A binder to this site on a Sel1 repeat family protein from Pseudomonadota faced a mixed chemical problem. Aromatic and aliphatic side chains lay among hydroxyl groups and glutamates on a largely helical surface, so covering the nonpolar parts also meant accommodating their polar neighbors. All structures and effects reported here were computational predictions, and real binding may differ.

Target sequence: MLTSVENQLPLPTAESTGDELFKMGLLYSTGQGGAPLDYVSAHMMFNLAAMRGSVEAKVYRKELSQEMASDEVAEAQRQAREWLAHG

Starting design, a 94-residue minibinder: MSEREREREREREIIEKILPLREKLVRALRVEGDPEKARRIAEEMAGYVEELDGELREDLRSRVRKALEGGMRDKKAVSALLWFLKVVAYDLAQ

Backbone model:
């Protein structure tokens, strides 16, 4: 299990639209589509999606945060900032 | 009509029976504070879930069973079920 390209996760790119990012967030929030169930990643995707115009992502971000610990929300916010700083 | 189209139509019909139960669960738990009523609603939901097939059935079955194991008092299990159903509703609306 050391080949690097066989286990690709849904990942954002500089060209990902708000709608695409929102749908990635949904996958992480349910563990579907090859994504692990991971609320931190889902929240990060909703943050990025909202910044790129997804109105739904703002709603889903707020609702998902109600199911997360405050440190998980903070981590998701930090990851979104790091992604934006480097993308 | 193809077999895949018939399966999708049947799946949609079953989901349309499940989603109103989500609203009833929310009311029972968050407005009425009545987990025994929520248990009966979740058991009705479980019946419809068994009419589904494939990954959707397994995903819903697992979440409904976990919520029922806690008597609808396990907030994490209930929240996971309600969240998954919100995503199912979104997908249906597409």
């Amino acid at each position: 299990m050391l080949t690097s390209v066989e286990n690709q996760l849904p990942l954002p790119t500089a060209e990902s639209t708000g709608d695409e990012l929102f749908k990635m967030g949904l996958l992480y929030s349910t563990g579907q589509g090859g994504a692990p169930l991971d609320y931190v990643s889902a929240h990060m995707m909703f943050n990025l999606a909202a910044m790129r115009g997804s109105v739904e992502a703002k709603v889903y971000r707020k609702e998902l945060s109600q199911e997360m610990a405050s440190d998980e929300v903070a981590e998701a916010q930090r990851q979104a900032r790091e992604w934006l700083a480097h993308g | 009509m193809s077999e895949r189209e018939r399966e999708r139509e049947r799946e949609r019909e079953i989901i349309e029976k499940i989603l109103p139960l989500r609203e009833k669960l929310v009311r029972a738990l968050r407005v009425e504070g009545d987990p025994e009523k929520a248990r009966r609603i979740a058991e009705e939901m479980a019946g419809y879930v068994e009419e589904l097939d494939g990954e959707l059935r397994e995903d819903l079955r697992s979440r409904v069973r976990k919520a029922l194991e806690g008597g609808m008092r396990d907030k994490k299990a209930v929240s996971a079920l309600l969240w998954f159903l919100k995503v199912v509703a979104y997908d249906l609306a597409q």

The binder initially met the target mainly through helix 4. Its W83 lay against target S29, F46, Y60, E63 and L64 and hydrogen bonded to S29. Binder F84 rested on target T30 and Q32, V87 on target L26 and T30, and Y90 on target F22 and L26. Binder K86 lay along target Y60 and formed a salt bridge with E63, while binder S79 hydrogen bonded to target E67. From helix 3, binder R63 donated a hydrogen bond to the backbone of target T30. Each step was made from, and compared with, the best design up to that point, called the working design.

Step 1, W83N+V87S, was expected to reduce affinity greatly. The variant could not be placed reliably on the target, so its contacts were unknown. Both swaps put small polar groups where an indole and a branched hydrocarbon had covered the target. Loss of nonpolar contact was a likely cause, although the two contributions could not be separated.

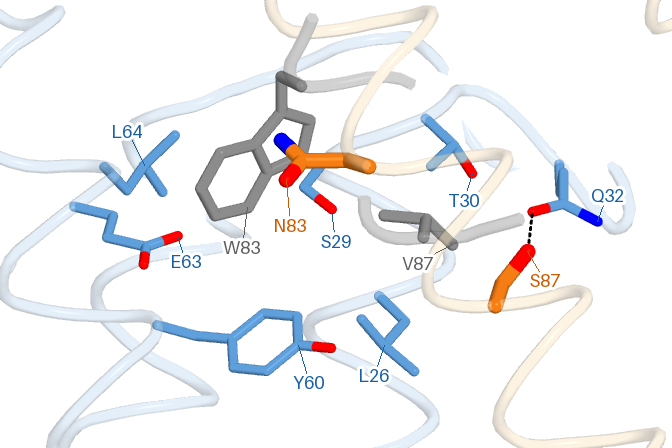
W83N+V87S near target L26, S29, T30, Y60, E63 and L64, with old side chains in gray, new ones in orange and target residues in blue. Throughout, dashed lines are the polar contacts of just the one model drawn; the text follows the consensus of the predictions, so the two can differ.

In step 2, K86R+Y90E, predicted affinity decreased sharply, and no dependable binding geometry emerged. Arginine preserved the positive charge that had paired with target E63. Glutamate, however, replaced the ring resting on target F22 and L26 with a carboxylate, which may have been repelled by nearby target E56.

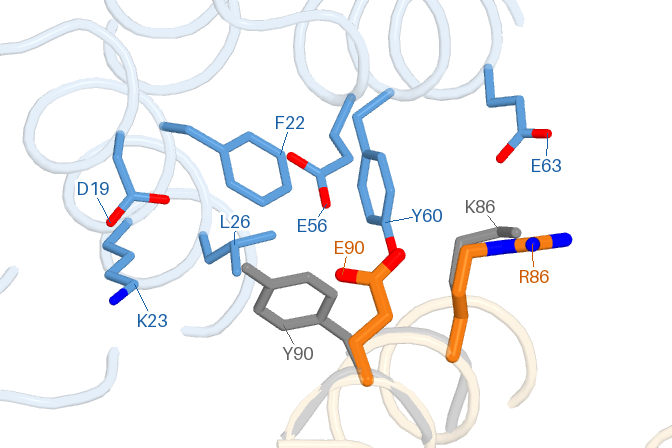
K86R+Y90E laid onto the earlier design's pose, with target F22, L26, E56, Y60 and E63.

Step 3 combined W83F+Y90H and gave a large decrease in predicted affinity. The arrangement of the complex became uncertain. Phenylalanine lacked the indole NH needed to hydrogen bond to target S29, and histidine offered target F22 and L26 a smaller, more polar ring than tyrosine. Either change could have contributed.

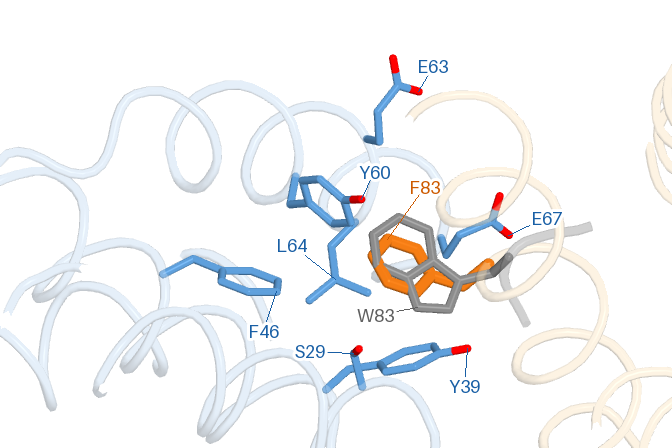
The W83F swap among target S29, F46, Y60, E63 and L64.

With K86P alone, in step 4, predicted affinity decreased. Proline still touched target Y60, but the salt bridge from this position to target E63 disappeared and the binder moved. In the new orientation, binder R22 paired with target E63, and binder V26 and R30 met target E63 and E67, respectively. Meanwhile, binder R63 and W83 lost their hydrogen bonds, and F84 left target T30. Proline, having no backbone NH, may have distorted helix 4 in addition to removing a charge.

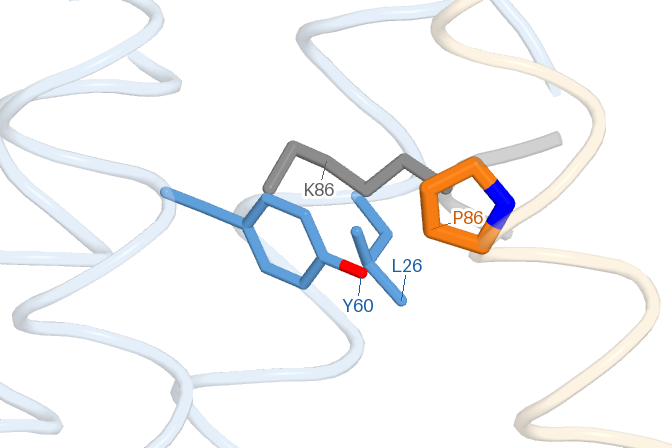
K86P with target L26 and Y60, the old binder laid onto the new pose.

The pair in step 5, F84H+K86S, was expected to reduce affinity substantially. No reliable complex was obtained. Judging from the starting structure, histidine made the cover over target T30 and Q32 more polar, while the short, neutral serine could replace neither lysine's reach along target Y60 nor its attraction to E63.

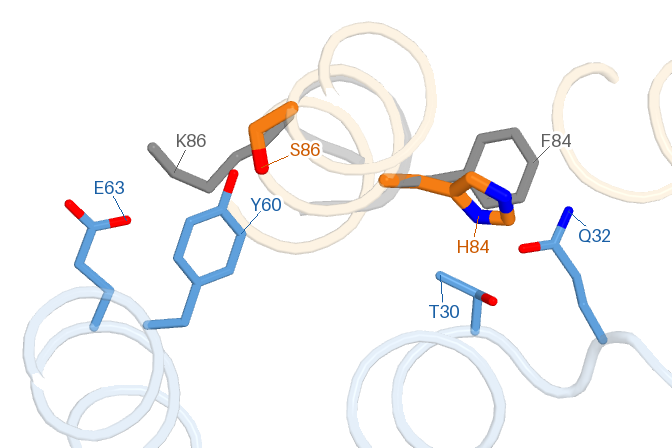
F84H+K86S beside target T30, Q32, Y60 and E63.

Step 6 introduced F84G+Y90E, and predicted affinity fell steeply. The binder had no well-defined position once the rings covering target T30, Q32, F22 and L26 were gone. Glycine may also have loosened the helix. As in step 2, the glutamate came with another swap, so its own cost was unknown.

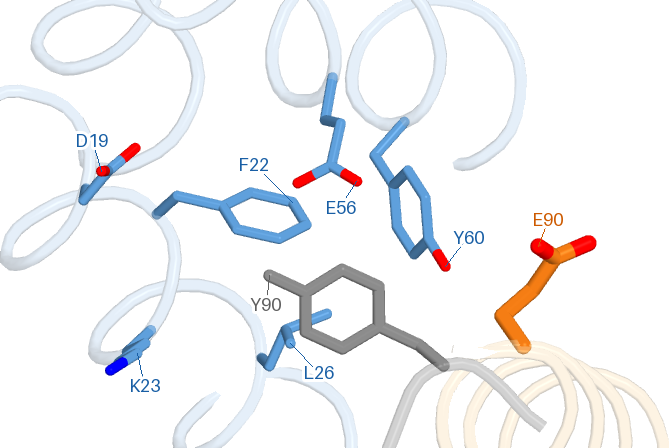
The Y90E swap near target D19, F22, K23, L26, E56 and Y60.

For F84W+V87I, in step 7, the decrease in predicted affinity was large. The original side chains had both touched target T30, and each was replaced by a bulkier one of similar chemistry. Crowding around that threonine was a plausible explanation, but there was no trustworthy structure against which to check it.

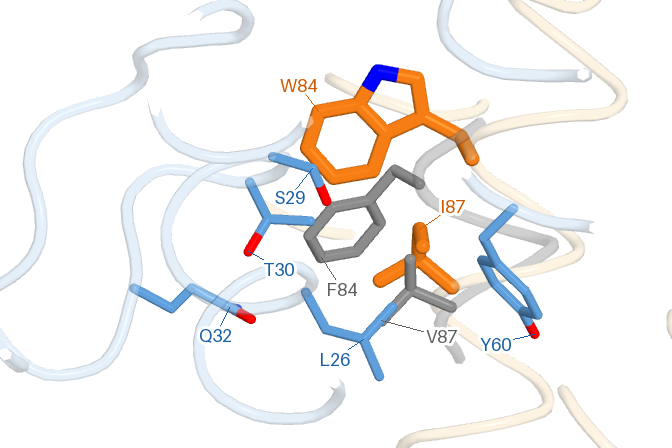
F84W+V87I with target L26, S29, T30, Q32 and Y60.

Step 8, A80L+V87Q, was expected to reduce affinity strongly and left the binding mode unresolved. Binder A80, on helix 4, had only grazed target Y39, and leucine required more room there. Glutamine brought a longer, polar side chain to the place where valine had met target L26 and T30. Bulk at either position, or an amide without a partner, could have been responsible.

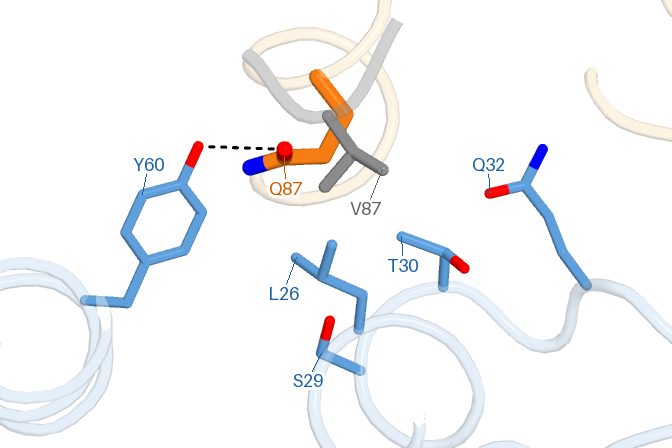
The V87Q swap facing target L26, S29, T30, Q32 and Y60.

After F84M+K86F, in step 9, predicted affinity was essentially unchanged. Methionine kept the contact with target T30 but not Q32, and phenylalanine lay against target Y60 and E63 without a salt bridge. The binder shifted, so that its S79 gained a hydrogen bond to target Y39, its V87 left target T30, and its Y90 moved from target F22 and L26 to V59. The new contacts apparently offset the lost ones, suggesting that a charge at binder position 86 was not indispensable. The starting sequence remained the working design.

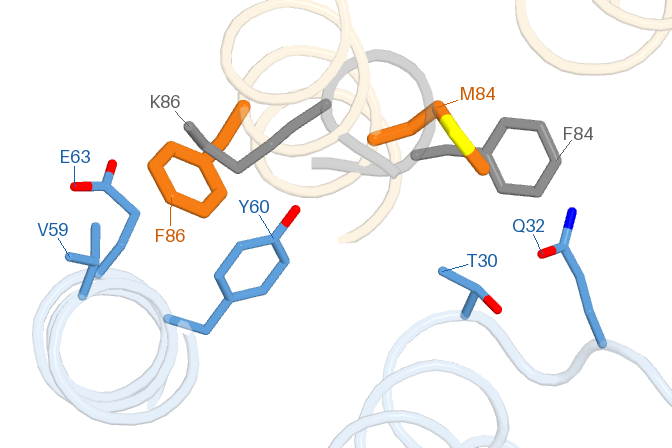
F84M+K86F near target T30, Q32, V59, Y60 and E63.

Step 10 was the single swap Y90R, which was expected to enhance affinity. Arginine retained tyrosine's contacts with target F22 and L26, extended to target E56 and Y60, and formed a salt bridge with E56. Elsewhere, binder S79 gained a hydrogen bond to target Y39, and binder K86 lost contact with target Y60. Arginine probably suited this spot because its long side chain could lie across the nonpolar residues while delivering a positive charge to the adjacent carboxylate. That reading was also consistent with both variants containing Y90E. Y90R was carried into the working design.

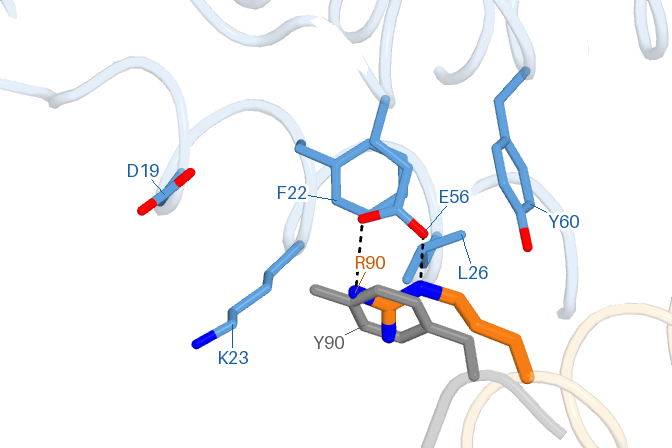
Y90R among target D19, F22, K23, L26, E56 and Y60.

In step 11, R30K+A80K, predicted affinity increased. In the working design, R30 on binder helix 1 had formed a salt bridge with target E67, whereas K30 made no persistent contact. Binder A80 had brushed target L37 and Y39, and K80 only brushed Y39. Binder K86 returned to target Y60, and binder S79 gave up its hydrogen bond to target Y39. These contacts did not explain the gain. Added positive charge near an acidic surface may have helped, but neither swap was tested alone. Both joined Y90R in the working design.

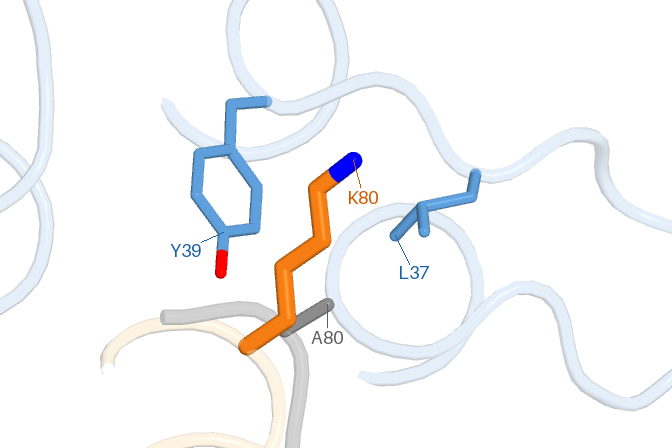
The A80K swap beside target L37 and Y39.

Step 12 paired R63L+R90K and was expected to reduce affinity markedly. Leucine could not maintain the hydrogen bond to the backbone of target T30 and found no lasting contact instead. Lysine kept the salt bridge with target E56 and lay against F22, L26 and Y60. The visible loss was thus at binder position 63, although exchanging a broad guanidinium for an ammonium group at position 90 may also have carried a cost.

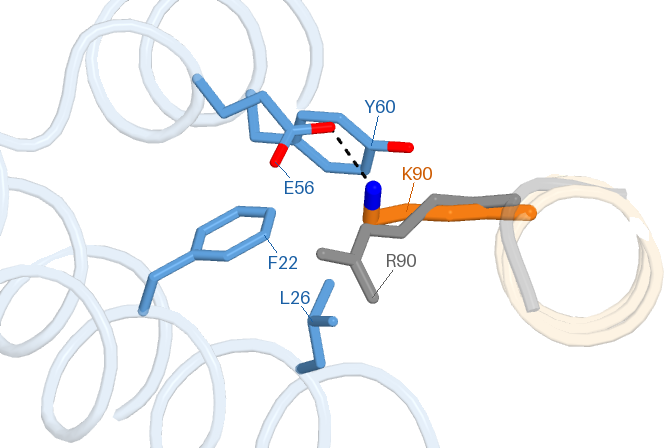
The R90K swap with target F22, L26, E56 and Y60.

With R63N+F84T, in step 13, predicted affinity decreased greatly. Asparagine, presumably too short to reach the backbone of target T30, did not engage the target consistently. Threonine only skimmed T30, where phenylalanine had covered both it and Q32. A new hydrogen bond from binder D59 to target Q32 evidently did not compensate for these combined losses.

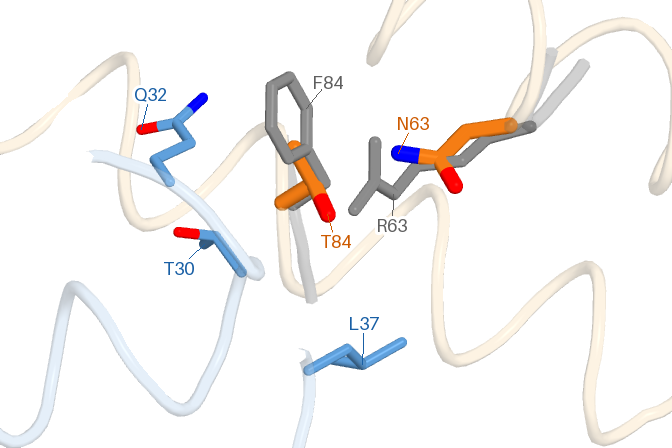
R63N+F84T near target T30, Q32 and L37.

Step 14 placed D59Y+R63Q on helix 3, and predicted affinity decreased. Binder position 59 stayed peripheral, trading a glancing contact with target Q32 for similar ones with T30 and L37. Glutamine, like leucine and asparagine before it, failed to reproduce arginine's hydrogen bond to the target backbone. Every replacement of binder R63 had therefore accompanied a predicted loss, which suggested that the bond mattered, though a second swap was present each time.

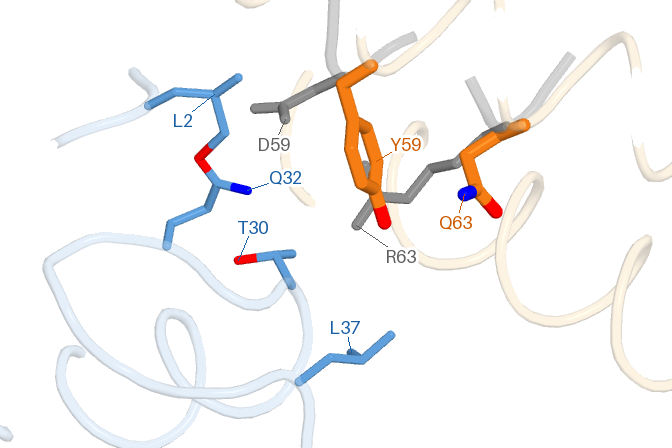
D59Y+R63Q with target L2, T30, Q32 and L37.

V87Y, the only swap in step 15, was expected to reduce affinity severely. Tyrosine kept valine's contacts with target L26 and T30 and added Q32, so the contacts alone did not account for the result. The large ring may have fitted poorly in a space suited to a compact side chain. The paired swaps that introduced serine, isoleucine or glutamine here were compatible with a narrow preference for valine's size and nonpolar character.

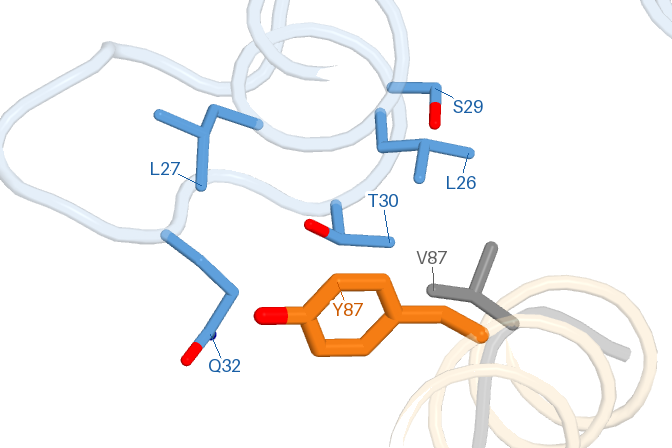
V87Y against target L26, L27, S29, T30 and Q32.

Step 16 introduced W83F by itself, and predicted affinity dropped sharply. Phenylalanine still lay against target S29, Y60, E63 and L64, but the hydrogen bond to S29 was gone. Added packing of binder S79 against target E67, and of binder K86 against target E63, did not make up the difference. Unlike step 3, this variant isolated the tryptophan, whose advantage probably came from its indole NH and perhaps from its larger surface.

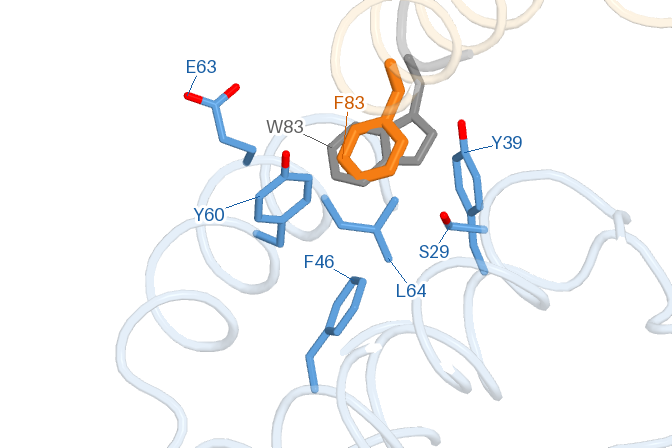
W83F surrounded by target S29, Y39, F46, Y60, E63 and L64.

In step 17, S79A was expected to reduce affinity. Alanine remained in contact with target E67 but could not hydrogen bond to it. Because the swap removed only a hydroxyl group and no other contact changed, the missing bond was the likeliest cause.

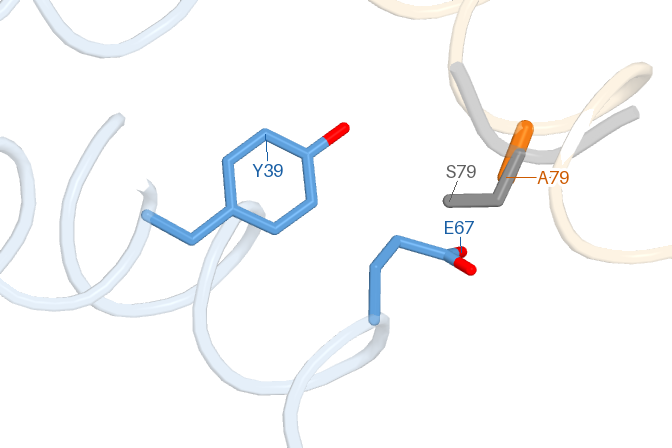
S79A next to target Y39 and E67.

The best design overall was the working design from step 11, carrying R30K+A80K+Y90R. Its predicted affinity was far higher than that of the starting design, and its interface was modeled with confidence.

Final sequence: MSEREREREREREIIEKILPLREKLVRALKVEGDPEKARRIAEEMAGYVEELDGELREDLRSRVRKALEGGMRDKKAVSKLLWFLKVVARDLAQ

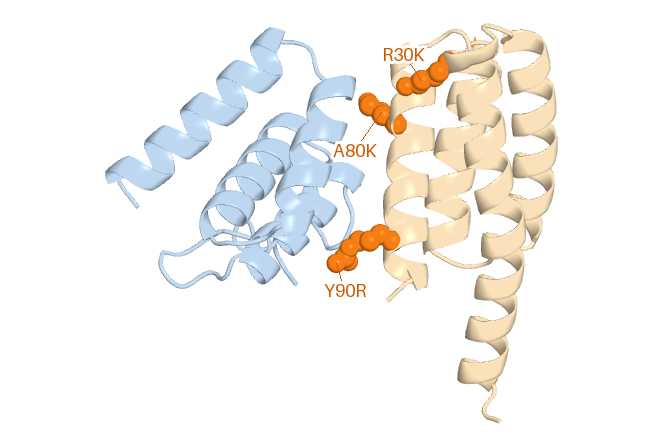
The whole final complex, with the target in pale blue, the binder in pale orange and side chains that differ from the start as orange spheres.

Taken together, the predictions favored a binder helix that covered the target's nonpolar groups while supplying partners for the polar groups beside them. Single swaps supported tryptophan at binder position 83, against target Y60 and L64 and bonded to S29; compact valine at 87, over target L26 and T30; a serine hydroxyl at 79, for target E67; and arginine at 90, spanning target F22 and L26 to reach E56. Paired swaps gave less direct support to arginine at 63, for the backbone of target T30, to a medium-sized hydrophobic side chain such as phenylalanine at 84, and to lysines at 30 and 80 together. Lysine at 86 suited target Y60 and E63, although phenylalanine was tolerated there alongside methionine at 84. The predictions disfavored proline at 86, a bulky ring at 87 and removal of the hydrogen bond donors at 79 or 83, as well as combinations that replaced R63, placed an acid at 90, or exchanged the central hydrophobic side chains for small or polar ones.